User: The target is an SCP2 domain-containing protein from a Gammaproteobacteria bacterium.

Target sequence: MDGKQVNKMADQRQAGTSYQLAQEIFVQGLAGDPANREFMGRHNRTIQFEIEGEPPFIVEVRDGRVAMREGVLADPDLGVKANPDVFRQVFRGLMSPGEAWMDDKWWVGGAFSDYVGTSWMMRLIKAGIRSRMQQIW

Starting nanobody, numbered sequentially: EVQLVESGGGLVQPGGSLRLSCAASGYDVSSDTMGWYRQAPGKGREFVAAITRGGGTVYADSVKGRFTISRDNSKNTVYLQMNSLRAEDTAVYYCAAIFWGRDWTTYWGQGTQVTVSS

The predicted pose of the binder on its target:
Amino acid sequence: MDGKQVNKMADQRQAGTSYQLAQEIFVQGLAGDPANREFMGRHNRTIQFEIEGEPPFIVEVRDGRVAMREGVLADPDLGVKANPDVFRQVFRGLMSPGEAWMDDKWWVGGAFSDYVGTSWMMRLIKAGIRSRMQQIW
Amino acid sequence: EVQLVESGGGLVQPGGSLRLSCAASGYDVSSDTMGWYRQAPGKGREFVAAITRGGGTVYADSVKGRFTISRDNSKNTVYLQMNSLRAEDTAVYYCAAIFWGRDWTTYWGQGTQVTVSS
């Protein structure tokens, strides 16, 4: 299955799932850079991600460490609902998390989704992207 | 008023099967995510399986390949088919409706006991 149309479709699929991209940013980038540890440690929170058409997953930030798993928490601290295109644009650094939120392109909720909690989560994402980009160059 | 009523629990021998049902009233099971959770004695409630608004499914590692979640919108009911049951599957099983509207709201059923014993 290797025609021009097939390669175009394969390239889109090779962009990875939202879970794989989140692993790259949160685990390899954010948690893989010691410079982020103090900021990560300011809160212990669960973040539920629900990405349309994809298996939902959980990112847990605790004591300056990150763990991820597929699943659904009944009462996460924070939650993000998005379509996969918006998620990929944000997690590849093509759109800021703040732009996505202000333009209603993704939904942020949960018991700790006040200004402080939401800002902390958005800074984690941006820090993860920055650290990951530095690692691959 | 949202009500979720689980049924289909019982006593079964290891290797056996059960099908749990969760009948909803006051809530459309296709509105958002429906999930199954379980709680064994002396343990916290743990995730088992979920089916998303779009029909995607996700399972805890401990049940993958043995359990299947499904949804019948015409009956407003969610099912958990449990095959190859093991002693460690013994728990109270709870249905949950997880709604991510303006407020994050989770509705719970009363639970149904599943006991796997020889």

Advisor: All the structures and binding effects discussed here come from computation, not from measurement.

User: The binder's Asp32, in CDR1, forms a salt bridge with target Lys81 but sits near the like-charged Glu50. Val58, in CDR2, rests on target Pro56, Glu70 and Gly71. Do D32N and V58T together weaken binding?

Advisor: Yes, predicted binding is weaker. Asn32 has no lasting contact, while Thr58 hydrogen-bonds to Glu70. Losing the salt bridge or making position 58 polar could be responsible, but this mutant cannot separate them.

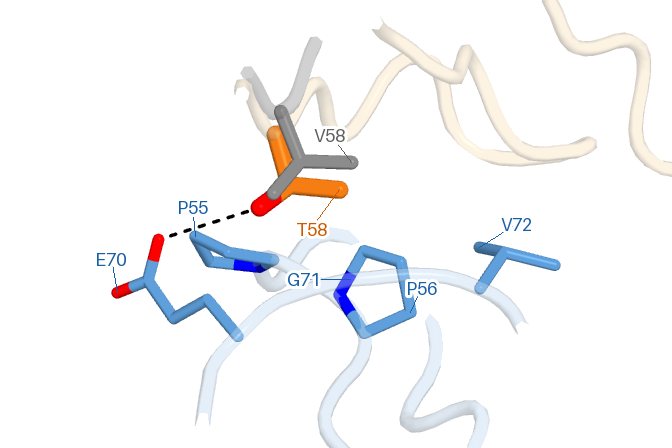
V58T beside target Pro56, Glu70 and Gly71, with the old side chain gray, the new one orange and target residues blue. The close-ups each come from a single predicted structure, whose polar contacts are dashed; the text goes by what most predictions agree on, which may be fewer bonds.

User: Asp103, in CDR3, has no stable contact with the target. Would D103P outcompete the starting design?

Advisor: Yes, plausibly it would, and it becomes the current lead. Pro103 makes no steady contact either, but neighboring Arg102 now lies against target Trp107 and hydrogen-bonds to the backbone of target Val108. Proline restricts the backbone, so it may hold the loop in a useful shape.

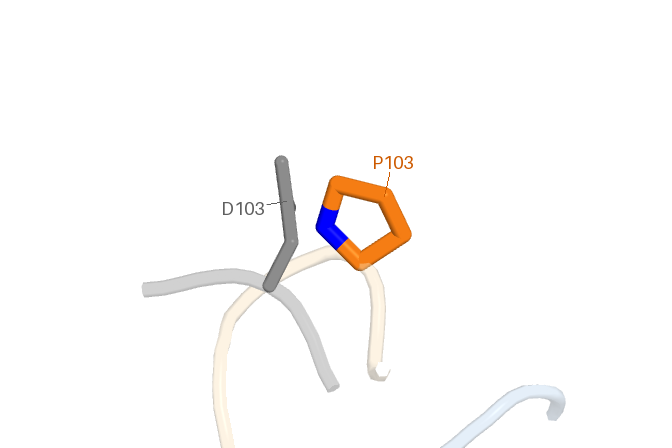
D103P, with no target residue close enough to be drawn.

User: The binder's Thr33, in CDR1, touches target Val72, and Arg102 has those contacts with Trp107 and Val108. How does T33P with R102L compare with the current lead?

Advisor: It probably underperforms by a wide margin, and no reliable binding arrangement emerges. Proline could distort CDR1, and leucine lacks arginine's hydrogen-bonding side chain, but neither can be blamed individually.

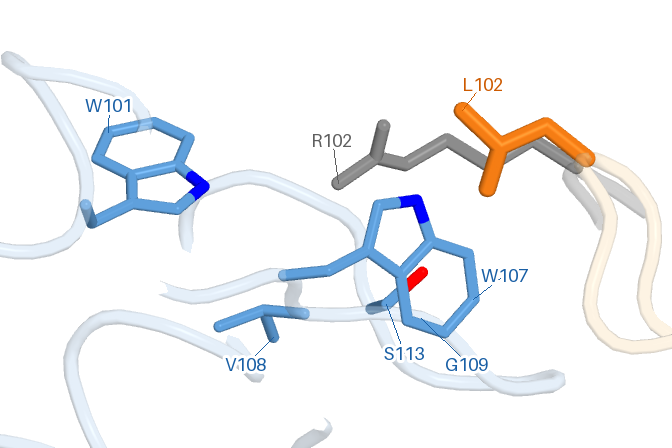
R102L laid onto the earlier design's pose, near target Trp107 and Val108.

User: Thr106, in CDR3, hydrogen-bonds to the backbone of target Ala74. Is T106N likely to make the binder stickier?

Advisor: No, likely less sticky. Asn106 keeps the hydrogen bond, so the contacts do not explain the loss. Threonine's compact, branched shape may suit this spot better.

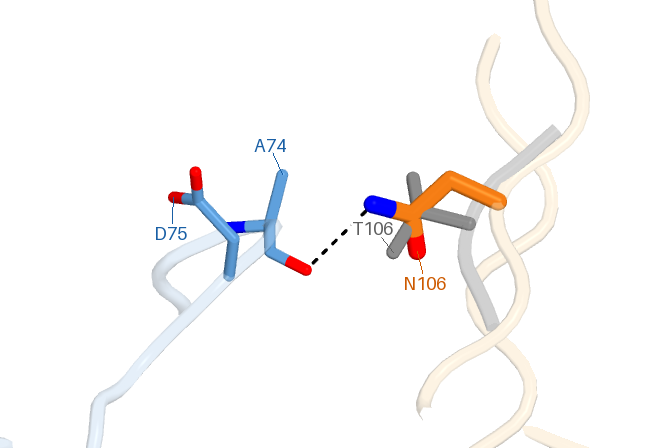
T106N beside target Ala74 and Asp75.

User: The binder's Val58 still sits against target Pro56, Glu70 and Gly71. Does V58I give better affinity than the current lead has?

Advisor: No, predicted affinity is much poorer. Ile58 touches Pro56 and Glu70 but not Gly71. Elsewhere, the binder's Thr33 leaves target Val72, and its Trp104 leaves target Gly79. The extra carbon may crowd a tight spot and shift the binder.

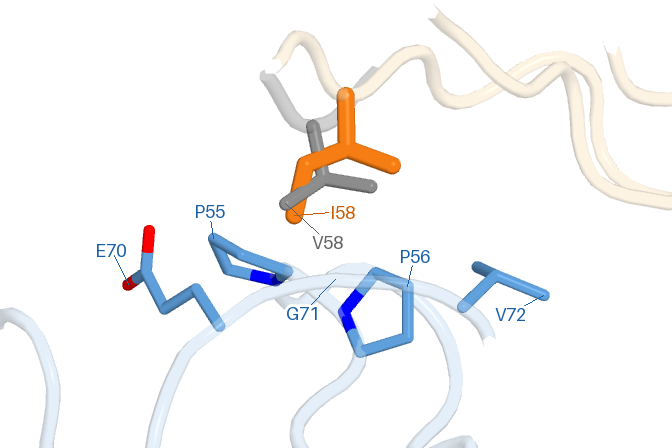
V58I beside target Pro56, Glu70 and Gly71.

User: Does V58A, replacing the same valine against Pro56, Glu70 and Gly71, make this a weaker binder?

Advisor: No, it is predicted to be a stronger one, and it becomes the current lead, keeping D103P. Ala58 touches Pro56 and Glu70, and the backbone of the binder's Tyr59 gains a hydrogen bond to Glu70. The Gly71 and Trp104–Gly79 contacts disappear here too, so their loss is unlikely to explain the isoleucine result. A smaller side chain probably lets this stretch of backbone approach the target.

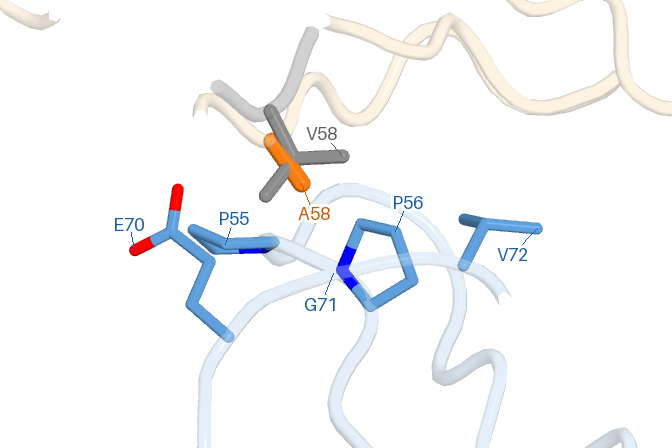
V58A beside target Pro56, Glu70 and Gly71.

User: Would T106V, replacing the threonine that hydrogen-bonds to target Ala74, outcompete the current lead?

Advisor: Plausibly not; they look evenly matched, so Thr106 stays. Val106 gives up the hydrogen bond and simply leans on Ala74. Valine shares threonine's shape, whereas asparagine keeps the bond and fares worse, which suggests that shape matters more here.

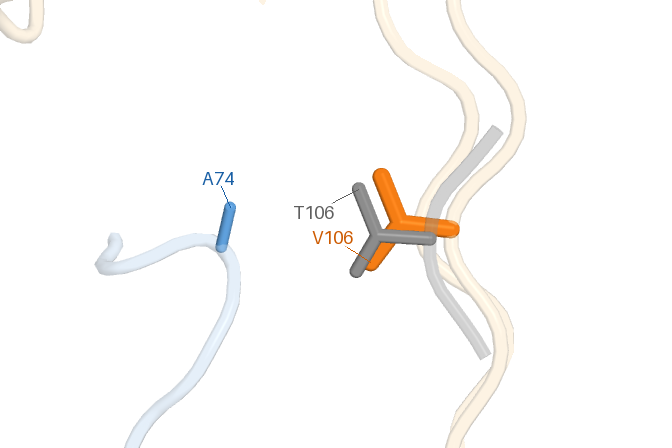
T106V beside target Ala74.

User: Trp100, in CDR3, lies across target Gln48, Glu50, Gly79, Val80, Lys81 and Trp107, and hydrogen-bonds to Glu50. Evaluate W100R against the current lead.

Advisor: It probably underperforms. Arg100 forms a salt bridge with Glu50, hydrogen-bonds to the backbone of Leu73 and Ala74, and touches Pro76 and Lys81. However, the binder loses contacts from Thr52 to Glu50, Arg102 to Trp107 and Trp104 to Ala74. The new polar bonds apparently cannot replace a broad, flat ring covering the target's strands.

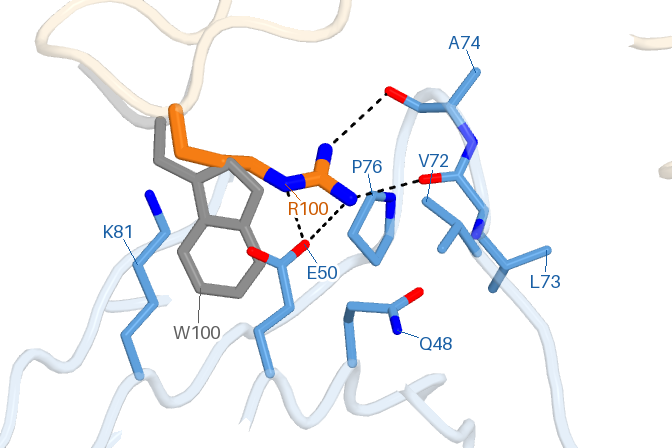
W100R among target Gln48, Glu50, Leu73, Ala74, Pro76 and Lys81.

User: Is W100H, replacing that same tryptophan on the strands, likely to make the binder stickier?

Advisor: No, likely far less sticky. His100 keeps the Glu50 hydrogen bond and touches Lys81 and Trp107, but no longer reaches Gln48, Gly79 or Val80. The binder's Trp104 picks up Gly79 and Trp107, while its Ile98 loses Ala74. The smaller ring probably leaves too much of the patch uncovered.

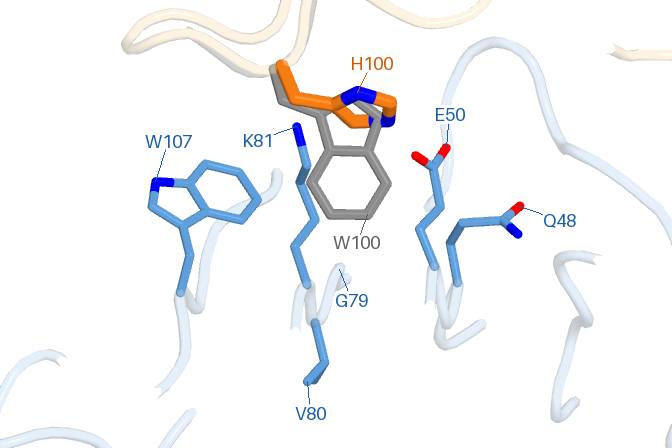
W100H among target Gln48, Glu50, Gly79, Val80, Lys81 and Trp107.

User: Ile98, in CDR3, rests on target Ala74. Does I98M improve on the current lead's affinity?

Advisor: No, predicted affinity is about equal, and Ile98 stays. Met98 reaches both Val72 and Ala74, while the binder's Trp104 gains contact with Gly79 and loses its hydrogen bond to Ala74. These changes may cancel, and either hydrophobic side chain seems acceptable.

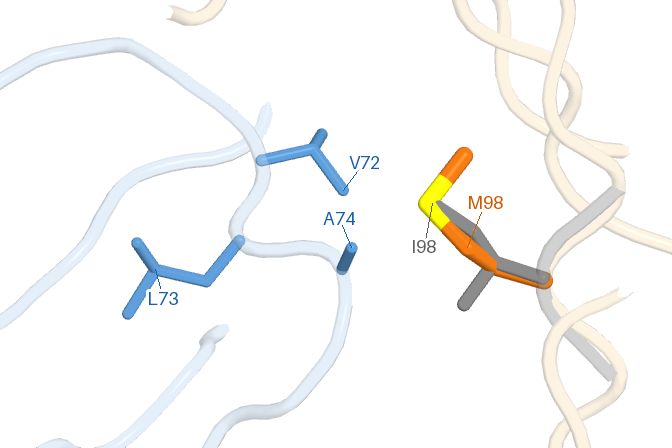
I98M beside target Val72, Leu73 and Ala74.

User: The binder's Ala58 touches target Pro56 and Glu70. Does A58M weaken binding?

Advisor: Yes, predicted binding is much weaker, and the model finds no convincing way to seat the mutant on the target. There are no dependable contacts to inspect, but the result fits the idea that position 58 has little room.

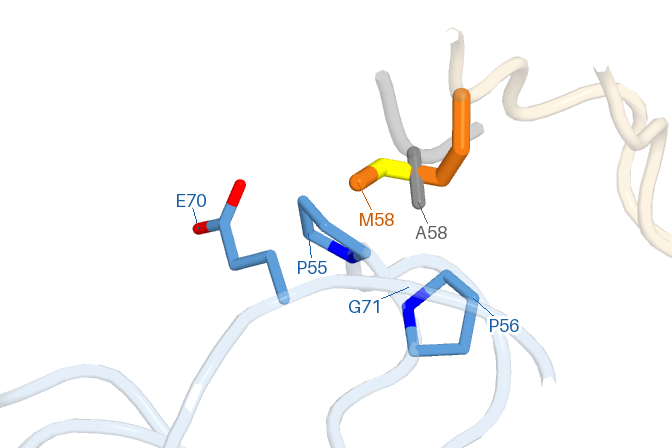
A58M near target Pro55, Pro56, Glu70 and Gly71.

User: The binder's Gly56, in CDR2, only grazes target Gly53, Glu54 and Pro56. Trp104, in CDR3, touches target Pro76 and Gly110 and hydrogen-bonds to the backbone of Ala74. Would G56A with W104I outcompete the current lead?

Advisor: Yes, plausibly it would, and both replacements are carried forward. Ala56 settles against Gly53 and Glu54, while Ile104 keeps only the Gly110 contact. The added methyl may fill a small gap, or isoleucine may fit more easily than tryptophan; their contributions cannot be separated.

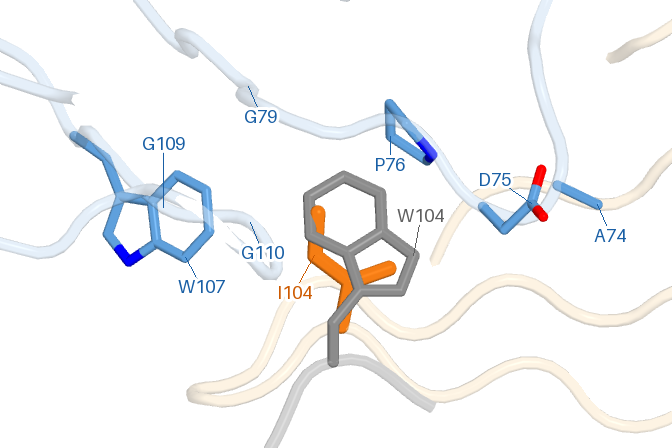
W104I near target Ala74, Pro76 and Gly110.

User: The binder's Ala56 now meets target Gly53 and Glu54, and Gly101, in CDR3, just brushes target Trp107. How does A56V with G101D measure up to the current lead?

Advisor: It probably falls short. Val56 adds contact with Pro55, the binder's framework Tyr37 gains packing against Val72 and Ala74, and Asp101 still hardly reaches Trp107. The contacts do not account for the decline. Valine may be too bulky, or the loop may need glycine's flexibility at 101.

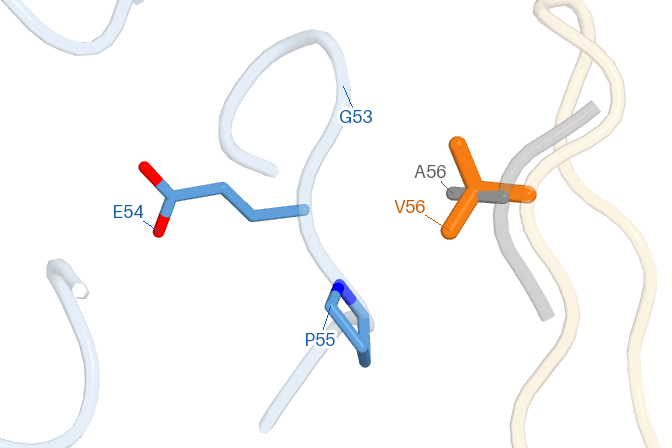
A56V beside target Gly53, Glu54 and Pro55.

User: Ser31, in CDR1, has no lasting target contact, while Arg102 lies against target Trp107. Are S31D and R102D together likely to make the binder stickier?

Advisor: No, likely far less sticky. Asp31 makes no steady contact, and Asp102 leaves Trp107 and only skims target Ser113. Arginine can lie favorably against an aromatic ring in a way that short, negative aspartate cannot. That is a plausible cause, though S31D may contribute.

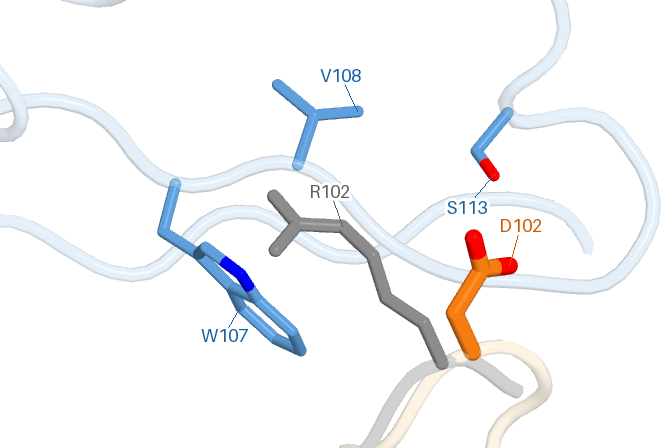
R102D near target Trp107, Val108 and Ser113.

User: The binder's Arg53, in CDR2, has no stable target contact. Does R53S give better affinity than the current lead has?

Advisor: No, predicted affinity is about equal, so Arg53 stays. Ser53 makes no steady contact either. The binder's Asp32 loses both its salt bridge with Lys81 and its unfavorable closeness to Glu50, changes that may offset each other.

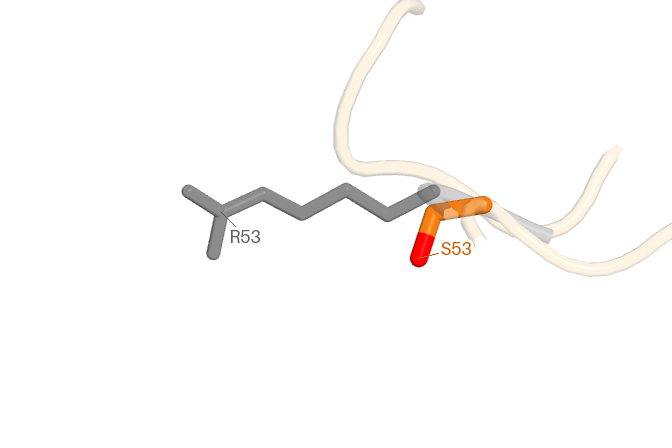
R53S, with no target residue near enough to be drawn.

User: Which design is best overall, and what does this target want from a binder?

Advisor: The best carries G56A, V58A, D103P and W104I. It is predicted to bind far better than the starting design, with a confidently modelled interface.

Its sequence is: EVQLVESGGGLVQPGGSLRLSCAASGYDVSSDTMGWYRQAPGKGREFVAAITRGGATAYADSVKGRFTISRDNSKNTVYLQMNSLRAEDTAVYYCAAIFWGRPITTYWGQGTQVTVSS

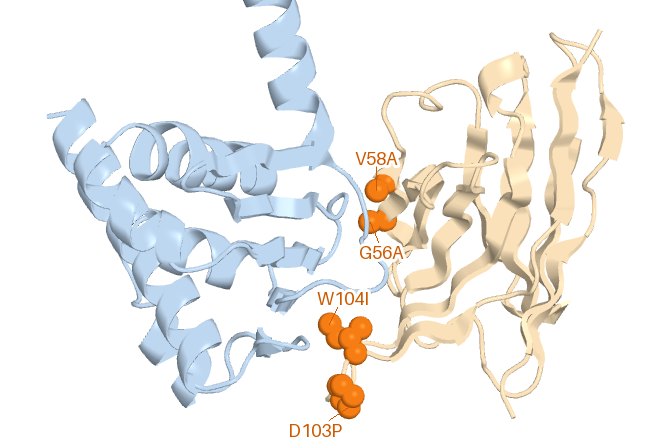
The whole final complex, with the target pale blue, the binder pale orange and side chains that differ from the start as orange spheres.

The predictions favor tryptophan at binder position 100, covering the target's strands and hydrogen-bonding to Glu50. They favor a small residue at 58, where alanine accompanies a Tyr59 backbone hydrogen bond to target Glu70; in the final design, the binder's Lys64 also forms a salt bridge with Glu70. Proline is favored at 103, perhaps because it positions Arg102 against target Trp107. Ala56 and Ile104 are supported only as a pair.

The target's Val72 and Ala74 anchor much of the rest. The binder's Thr33, Tyr37, Phe47 and Ala50 gather around Val72, while Ile98, Thr106 and Trp108 meet Ala74. Position 98 accepts isoleucine or methionine, and 106 suits compact, branched threonine or valine.

The predictions argue against bulk at 58, arginine or histidine at 100, and asparagine at 106. Replacing Arg102 looks risky, although both mutants that do so carry another change. Throughout, a close fit appears to matter more than simply adding contacts.